Nanobody variants against an anti-sigma factor antagonist from Pseudonocardiaceae

A histidine on a helix marked the site studied on this anti-sigma factor antagonist from Pseudonocardiaceae, with charged residues to one side and an alanine-rich helix to the other. All structures and binding outcomes described here were computed, and none has been tested by experiment.

Target sequence: MEDFTDAVALTAREVSAGVVVVAVAGELDMATAPLVEEYVHRRLGDASRALVLDLSGVTFLGSTGINLLISLRAACEAVGAALRLVATTKVVLHPLELTDLTDHFTIVTAVSEAS

Starting nanobody: QVQLQESGGGLVQPGGSLRLSCAASGFTFRDTWMYWVRQAPEKGLEWVSTIHKYGNTTYYKESVKGRFTVSRDNAKNTLYLQMNSLKPEDAAQYYCATIVELPLFNPRIYRGQGTQVTVSS

Predicted starting complex, target first:
């Protein structure tokens, strides 16, 4: 029984001029990464200065999810915006550390640090 | 090798129209999101429009909504920007851009050389 559209929850808000926060809750895997990709692209035009990806609600981050984060950084750069990650949990931080990608991102511990 | 080549810029009067084209080669065009961005002298890069890889969904900077239309022809590997009701603030070098996913977490950003849009009375 497939119900993968319910495996990730996404919200967005503009927290200051040109800074949009997209919060991701749930699993970032092969089934959900395309949904997150499309949702972020929908908001990218509002993120003239930065897109903040709040990963504090992420419960799984596999290799597909890591590739998504790298691709979203490139998408932000392509349009002149910064990508910033809110990442506080081992679920997110450990995979980034294991792949030696922590320094490839601007990582903060709260949305207020990212705006 | 990835190549993007913009064309269709030129000089127009305020209120005029131009149609930009972006010819793409060296990658699977239908699998990529495409972007139009622009840069005026001494300003940073400014996002203009985004089109979904399958062409169904488009996004626009607020100041160009209703005046600009992005489209793609995946059979011809070509991206378009129809610009109507042009204003002096639209004058800029216009670029198309994409991201091509290379193996091992290696997305590469590509932009063309750009095409100049000048709006003058």
């Amino acid at each position: 029984m497939e119900d993968f559209t319910d495996a990730v929850a996404l919200t967005a808000r503009e927290v200051s001029a040109g800074v949009v926060v997209v919060a991701v809750a749930g699993e970032l895997d092969m089934a959900t990464a395309p949904l997150v990709e499309e949702y972020v692209h929908r908001r990218l035009g509002d993120a003239s200065r930065a897109l903040v990806l709040d990963l504090s609600g992420v419960t799984f981050l596999g290799s597909t999810g890591i590739n998504l984060l790298i691709s979203l950084r490139a998408a932000c750069e392509a349009v002149g915006a910064a990508l910033r990650l809110v990442a506080t949990t081992k679920v997110v931080l450990h995979p980034l550390e294991l792949t030696d990608l922590t320094d490839h991102f601007t990582i903060v511990t709260a949305v207020s640090e990212a705006s | 090798q990835v190549q993007l080549q913009e064309s269709g810029g030129g000089l127009v009067q305020p209120g005029g129209s131009l149609r930009l084209s972006c010819a793409a080669s060296g990658f699977t065009f239908r699998d990529t999101w495409m972007y139009w961005v622009r840069q005026a002298p001494e300003k940073g890069l400014e996002w203009v429009s985004t089109i979904h890889k399958y062409g169904n969904t488009t996004y626009y900077k607020e100041s160009v909504k209703g005046r600009f239309t992005v489209s793609r022809d995946n059979a011809k590997n070509t991206l378009y920007l129809q610009m109507n009701s042009l204003k002096p603030e639209d004058a800029a070098q216009y670029y198309c851009a994409t991201i091509v996913e290379l193996p091992l977490f290696n997305p590469r950003i590509y932009r063309g050389q750009g095409t100049q849009v000048t709006v003058s009375s």

In the starting binder, Y35 hydrogen-bonded to target H41, W33 lay against target E38 and H41, and K53 formed a salt bridge with target E37. Framework residues V37 and W47 met target V79, while CDR3 followed the target helix from I66 to A78. Each step edited the baseline, the best binder up to that point.

Step 1 made I109→A in CDR3, where the isoleucine had touched target A74, E77 and A78. The variant ranked far better and became the baseline. The alanine kept E77 and A78, and binder Y35 and A97 gained contact with A78, although binder E101 and F105 lost some contacts. The smaller side chain probably let the helix sit closer.

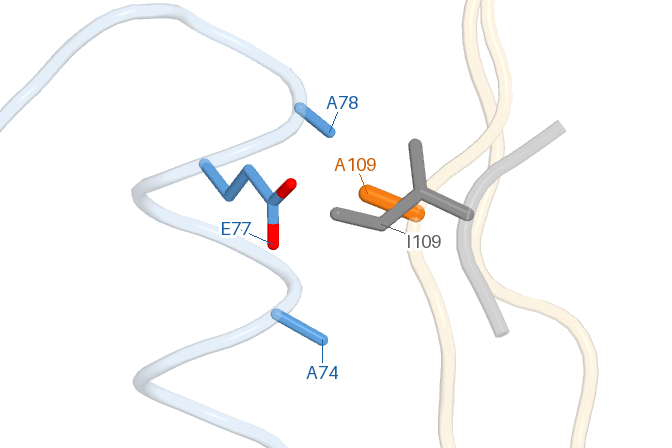
I109→A beside target A74, E77 and A78, with the old side chain gray, the new one orange and target residues blue. The close-ups each come from a single predicted structure, whose polar contacts are dashed; the description keeps to bonds found in a majority of the models.

Step 2 combined Y54→G in CDR2, which had no steady target contact, with I99→V in CDR3, which lay on target A74 and A75. The pair came out ahead in the prediction, and both edits were carried forward. Valine kept the same partners, and binder Y35 reached target L44. Trimming a methyl group may have eased the fit, but this step could not separate the edits.

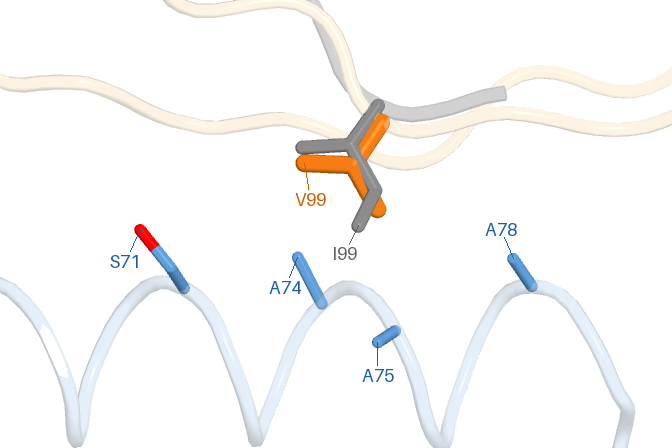
I99→V with target S71, A74, A75 and A78.

Step 3 paired Y35→T in CDR1 with P107→R in CDR3. The tyrosine had hydrogen-bonded to target H41 and touched L44, A78 and V79, while the proline rested on target I70 and S71. The variant ranked far worse and could not be placed reliably on the target. Losing either ring could have removed important packing.

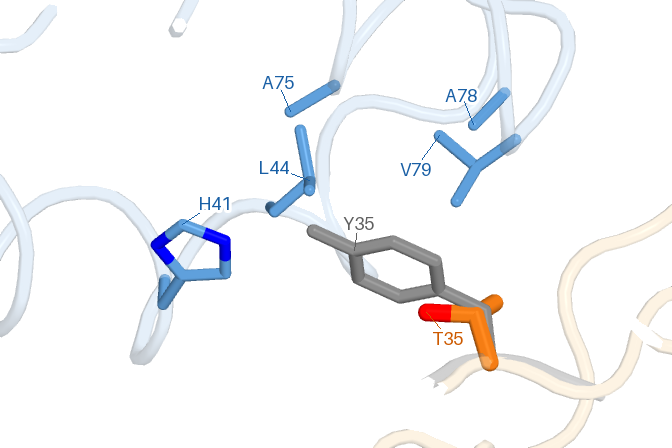
Y35→T laid onto the baseline pose, with target H41, L44, A75, A78 and V79.

Step 4 made F105→Y in CDR3, where the phenylalanine leaned on target N67. Predicted binding was about the same, and the baseline stood. Tyrosine met the same residue, suggesting that the added hydroxyl found little to do.

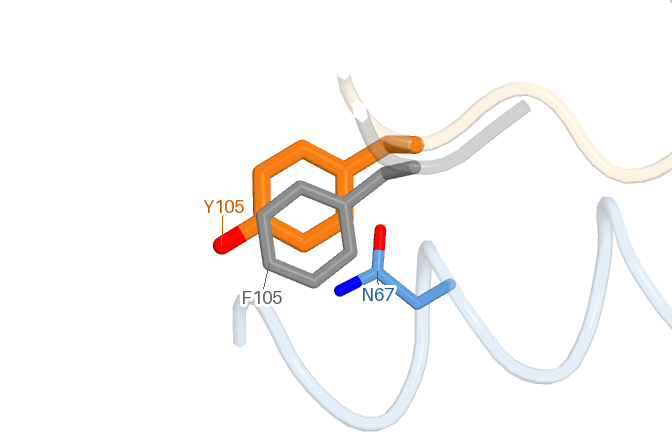
F105→Y beside target N67.

Step 5 joined R30→I in CDR1 with H52→S in CDR2. The arginine had no steady partner, and the histidine only grazed target E38. The ranking was essentially unchanged, and neither edit was kept. Neither new residue engaged the target, consistent with both positions being peripheral.

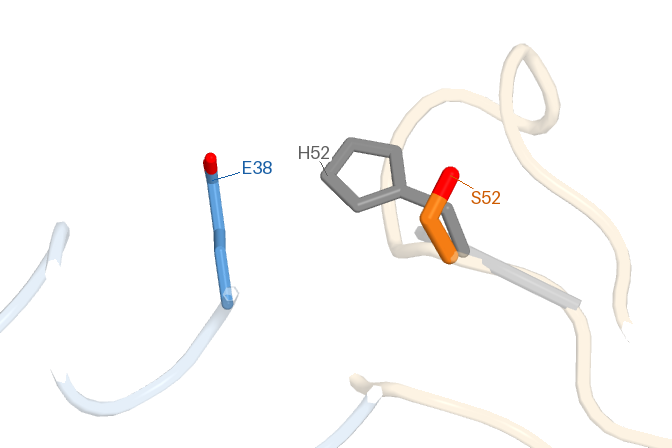
H52→S beside target E38.

Step 6 made Y59→N in CDR2, replacing a ring that lay against target R42. Predicted binding was weaker. Asparagine only brushed target H41 and R42, and binder F105 lost its contact with target N67. A short amide probably could not replace the broad surface that an aromatic ring offers an arginine.

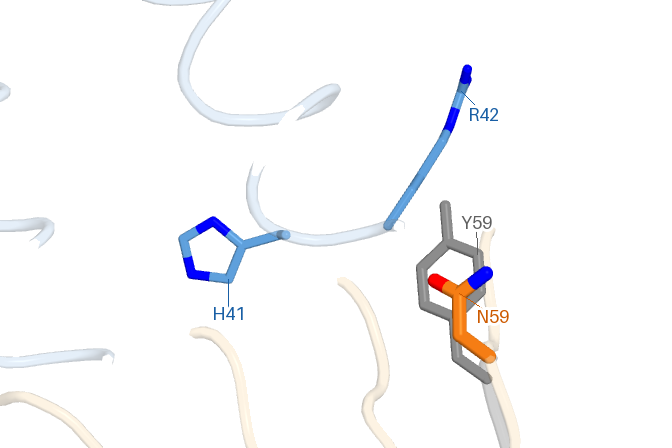
Y59→N with target H41 and R42.

Step 7 made H52→S alone, removing the histidine's faint contact with target E38. The variant ranked level with the baseline and was not adopted. Serine had no steady partner, while framework L45 picked up target G80. The histidine apparently contributed little.

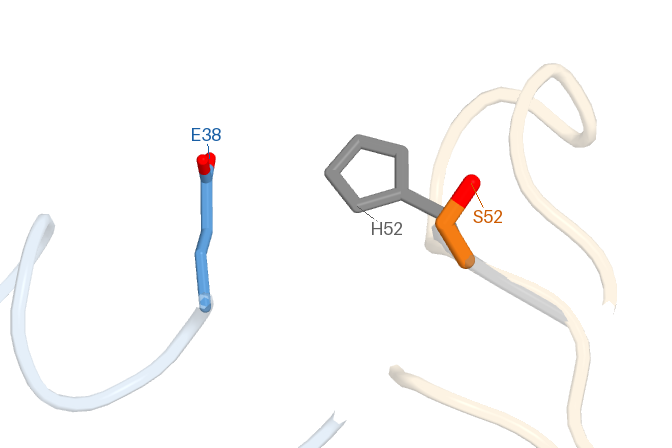
The single edit H52→S, with target E38.

Step 8 combined Y59→F, at the contact with target R42, and A97→K in CDR3, where alanine touched target A78. The result was a large predicted loss. Phenylalanine met target H41 and R42, and lysine hydrogen-bonded to the A78 backbone. Binder W33 and E101 also gained hydrogen bonds, but Y35, V37 and V99 lost contact with target L44, V79 and A75, respectively. The long lysine may have wedged the nonpolar surfaces apart, although its effect was not isolated.

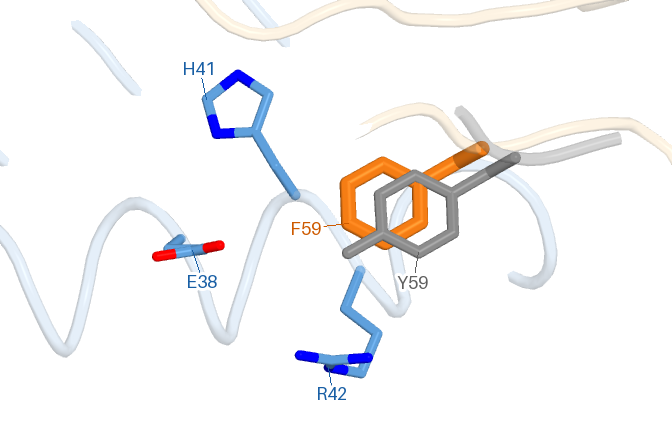
Y59→F with target E38, H41 and R42.

Step 9 made Y35→L and F105→G, replacing the tyrosine bonded to target H41 and the ring on target N67. The variant fell far behind in the prediction, and no dependable binding arrangement emerged. Leucine cannot supply the tyrosine's hydrogen bond and glycine has no side chain to pack, so either edit could have contributed.

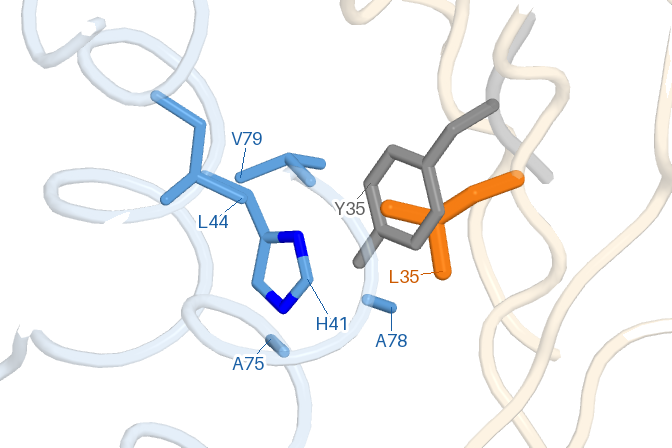
Y35→L with target H41, L44, A75, A78 and V79.

Step 10 made Y35→I alone, where the tyrosine spanned target H41, L44, A78 and V79. Predicted binding was far weaker. Isoleucine retained only V79, binder A97 lost target A78, and binder R111 lost its hydrogen bond to the target E77 backbone. Hydrophobicity alone seemed insufficient here, probably because tyrosine's reach and hydroxyl let it engage both helices at once.

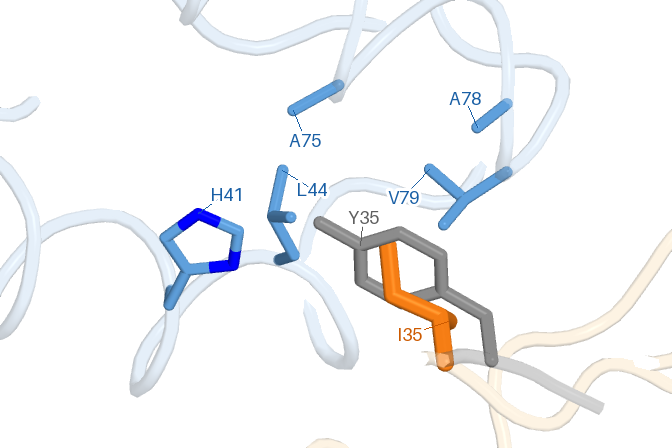
Y35→I with target H41, L44, A75, A78 and V79.

Step 11 made A97→L, enlarging the side chain that faced target A78. The variant ranked far worse, and its position on the target was uncertain. Together with the lysine in step 8, this suggested that the space accommodated a methyl group but not a bulky side chain, whether charged or nonpolar.

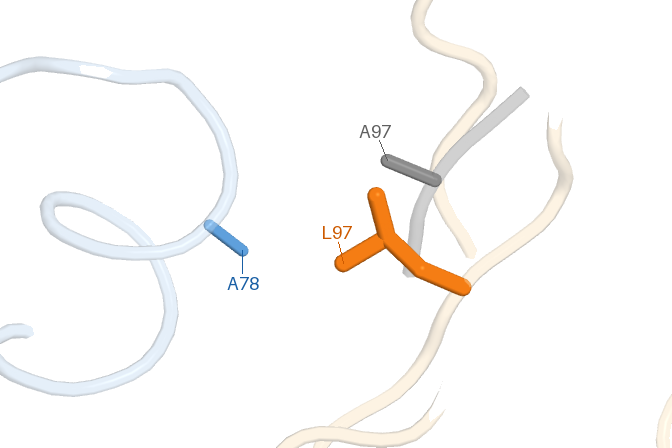
A97→L beside target A78.

Step 12 made V99→I, restoring the starting residue at the contact with target A74 and A75. A large predicted loss followed. Isoleucine touched the same two alanines, and binder L45 gained target G80, so the contacts did not explain the result. The extra methyl group may have fitted poorly against the helix, which pointed to valine as the likely source of the gain in step 2.

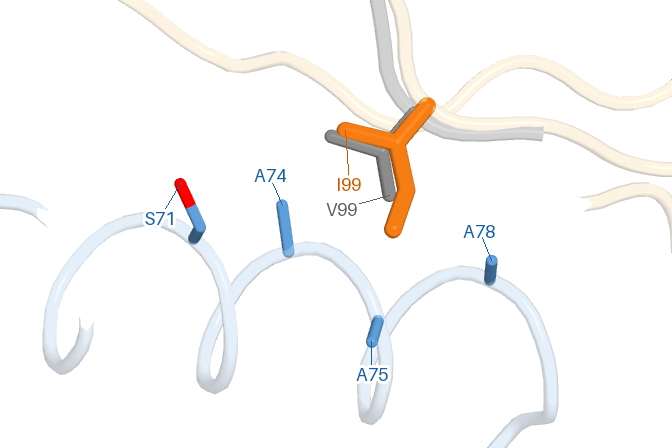
V99→I with target S71, A74, A75 and A78.

Step 13 paired T98→E with P107→L in CDR3. The threonine had only skimmed target A78, and the proline sat on target I70 and S71. The pair ranked far worse. Glutamate found no steady partner, leucine met target R73 and E77, and the binder shifted. Its W33 lost target E38 and H41, and its Y35 lost the hydrogen bond to H41. A change in loop shape may thus have disturbed the whole interface.

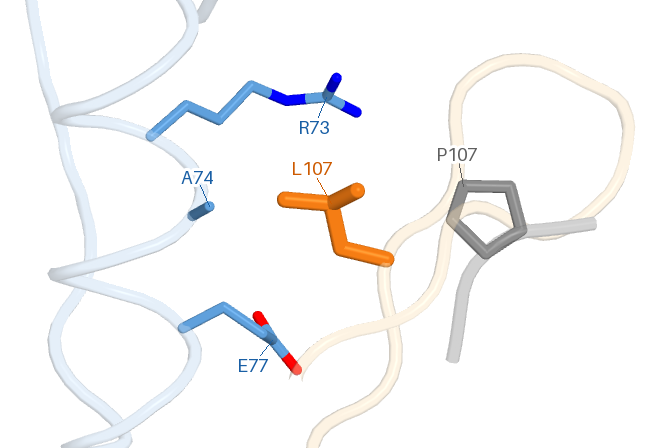
P107→L with target R73, A74 and E77, the baseline binder laid onto the new pose.

Step 14 combined Y35→E and Y59→N, replacing the tyrosines at target H41 and R42. Predicted binding was much weaker, and the model gave no trustworthy placement. Y59→N had already ranked worse alone, and putting a carboxylate among target L44, A78 and V79 probably added a penalty for burying charge.

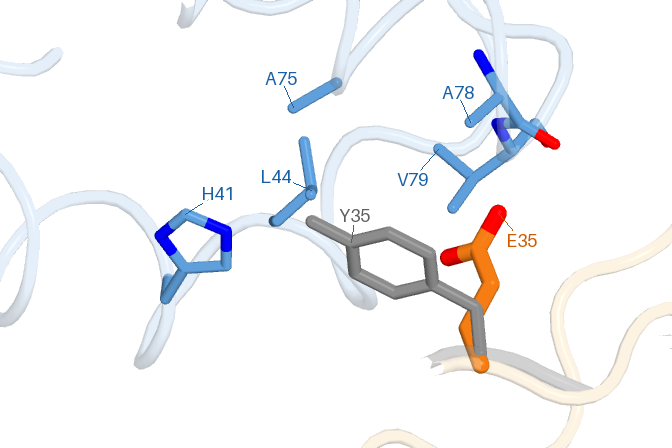
Y35→E laid onto the baseline pose, with target H41, L44, A75, A78 and V79.

Step 15 made T98→W and P107→Q, at the light contact with target A78 and the packing against target I70 and S71. The variant came out far behind in the prediction. Tryptophan made no lasting contact, and glutamine met target R73. Binder Y35 traded target L44 for A75, and binder W33 lost target E38. Proline's rigidity may have held CDR3 in place, but it was never replaced on its own.

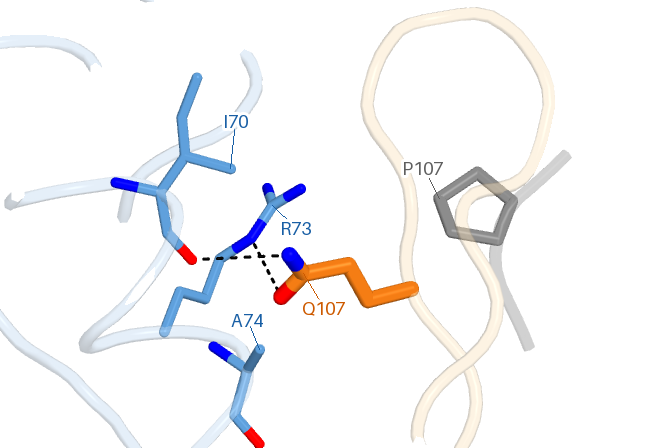
P107→Q with target I70, R73 and A74, the baseline binder laid onto the new pose.

Step 16 joined Y35→R with P107→G, changing the residue bonded to target H41 and the one on target I70 and S71. The predicted loss was large, and no convincing complex formed. Arginine has length but probably suited the nonpolar surroundings poorly, while glycine may have loosened the loop.

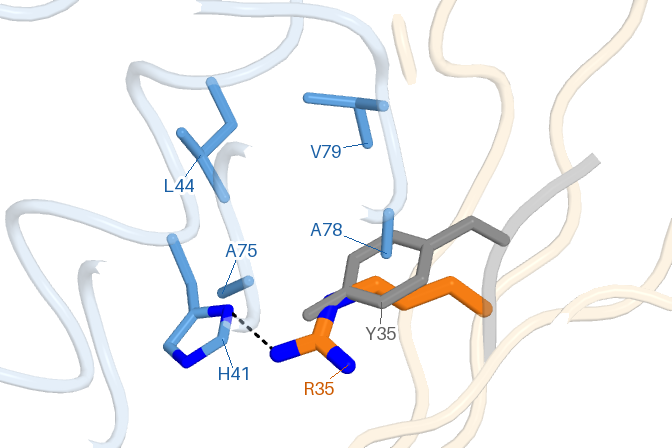
Y35→R with target H41, L44, A75, A78 and V79.

Step 17 made E101→T and R108→L in CDR3, where the old residues lightly touched target S71 and A74, respectively. The ranking hardly moved, and the baseline was retained. Threonine had no steady contact and leucine still only grazed A74, suggesting that neither charge was doing much at the interface.

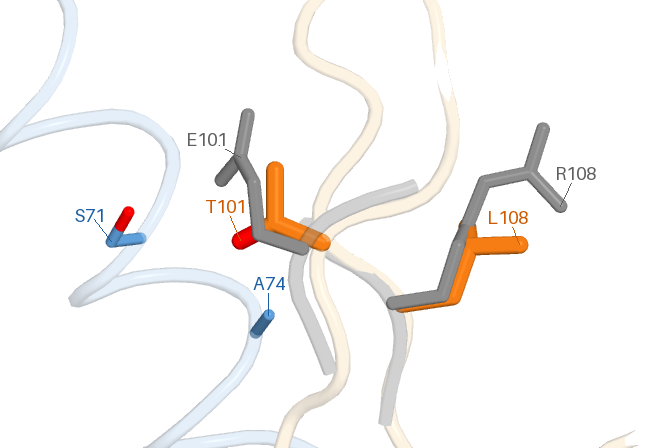
R108→L and E101→T with target S71 and A74.

Step 18 combined H52→S, at the faint contact with target E38, and P103→A, at a CDR3 position with no steady target contact. Predicted binding was stronger, and both edits entered the baseline. Neither new residue engaged the target, but binder E101 hydrogen-bonded to target N67, F105 reached target S63, and L45 met target G80. Because H52→S alone had been neutral, P103→A probably mattered, alone or with the serine, perhaps by letting the loop settle differently.

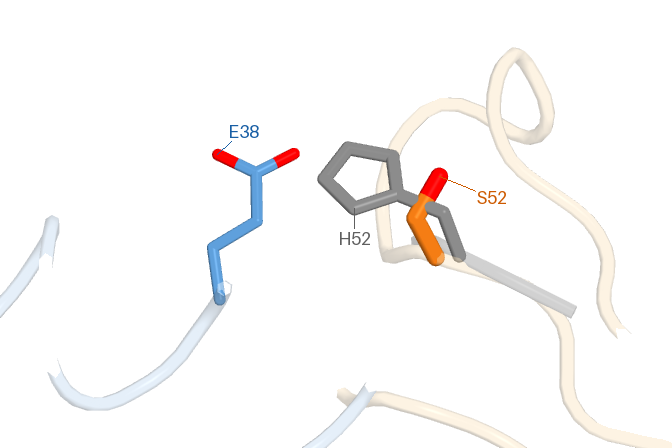
H52→S shown with target E38.

Step 19 paired T32→S in CDR1, which had no steady partner, with E101→N, at the hydrogen bond to target N67. The variant ranked about the same and was not kept. Serine remained out of contact and asparagine only brushed N67. Binder F105, however, gained a backbone hydrogen bond to N67 and contacts with target I66 and T99, which may have offset the lost bond.

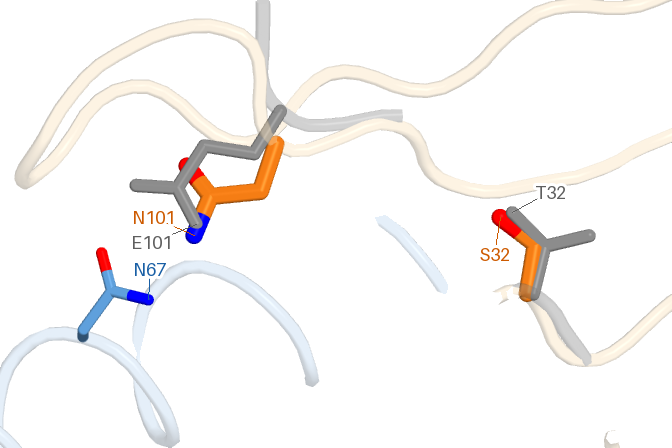
E101→N and T32→S with target N67.

The best design overall was that of step 18, carrying H52→S, Y54→G, I99→V, P103→A and I109→A. It ranked far better than the start, and its interface was predicted with confidence.

Final nanobody: QVQLQESGGGLVQPGGSLRLSCAASGFTFRDTWMYWVRQAPEKGLEWVSTISKGGNTTYYKESVKGRFTVSRDNAKNTLYLQMNSLKPEDAAQYYCATVVELALFNPRAYRGQGTQVTVSS

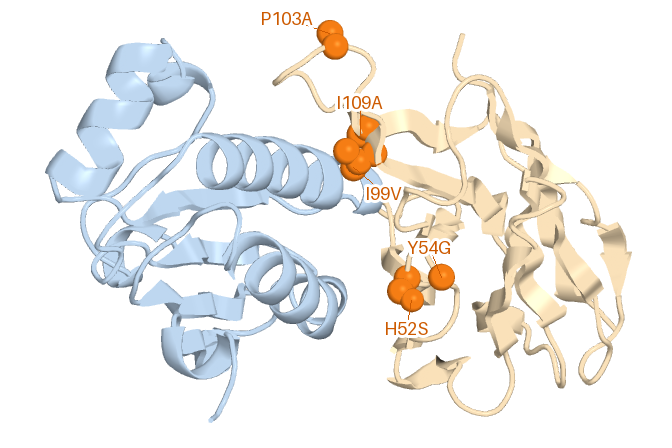
The final complex, with the target pale blue, the binder pale orange and side chains that differ from the start as orange spheres.

Taken together, the predictions favored a binder with tyrosine at position 35, hydrogen-bonded to target H41 and packed against L44, A78 and V79; every variant lacking it ranked far worse. Opposite the target's A74, A75 and A78, they favored small nonpolar side chains: alanine at binder positions 97 and 109 and valine at 99. An aromatic ring at 59 appeared to suit target R42, and proline at 107 was preferred, though only on the evidence of paired edits. Binder W33, V37, L45, W47, K53 and R111 supplied further contacts but were never varied, while positions 52, 101 and 105 tolerated some change. The predictions argued against adding bulk opposite the alanine-rich helix, putting charge into the nonpolar center, or trading close packing for extra hydrogen bonds.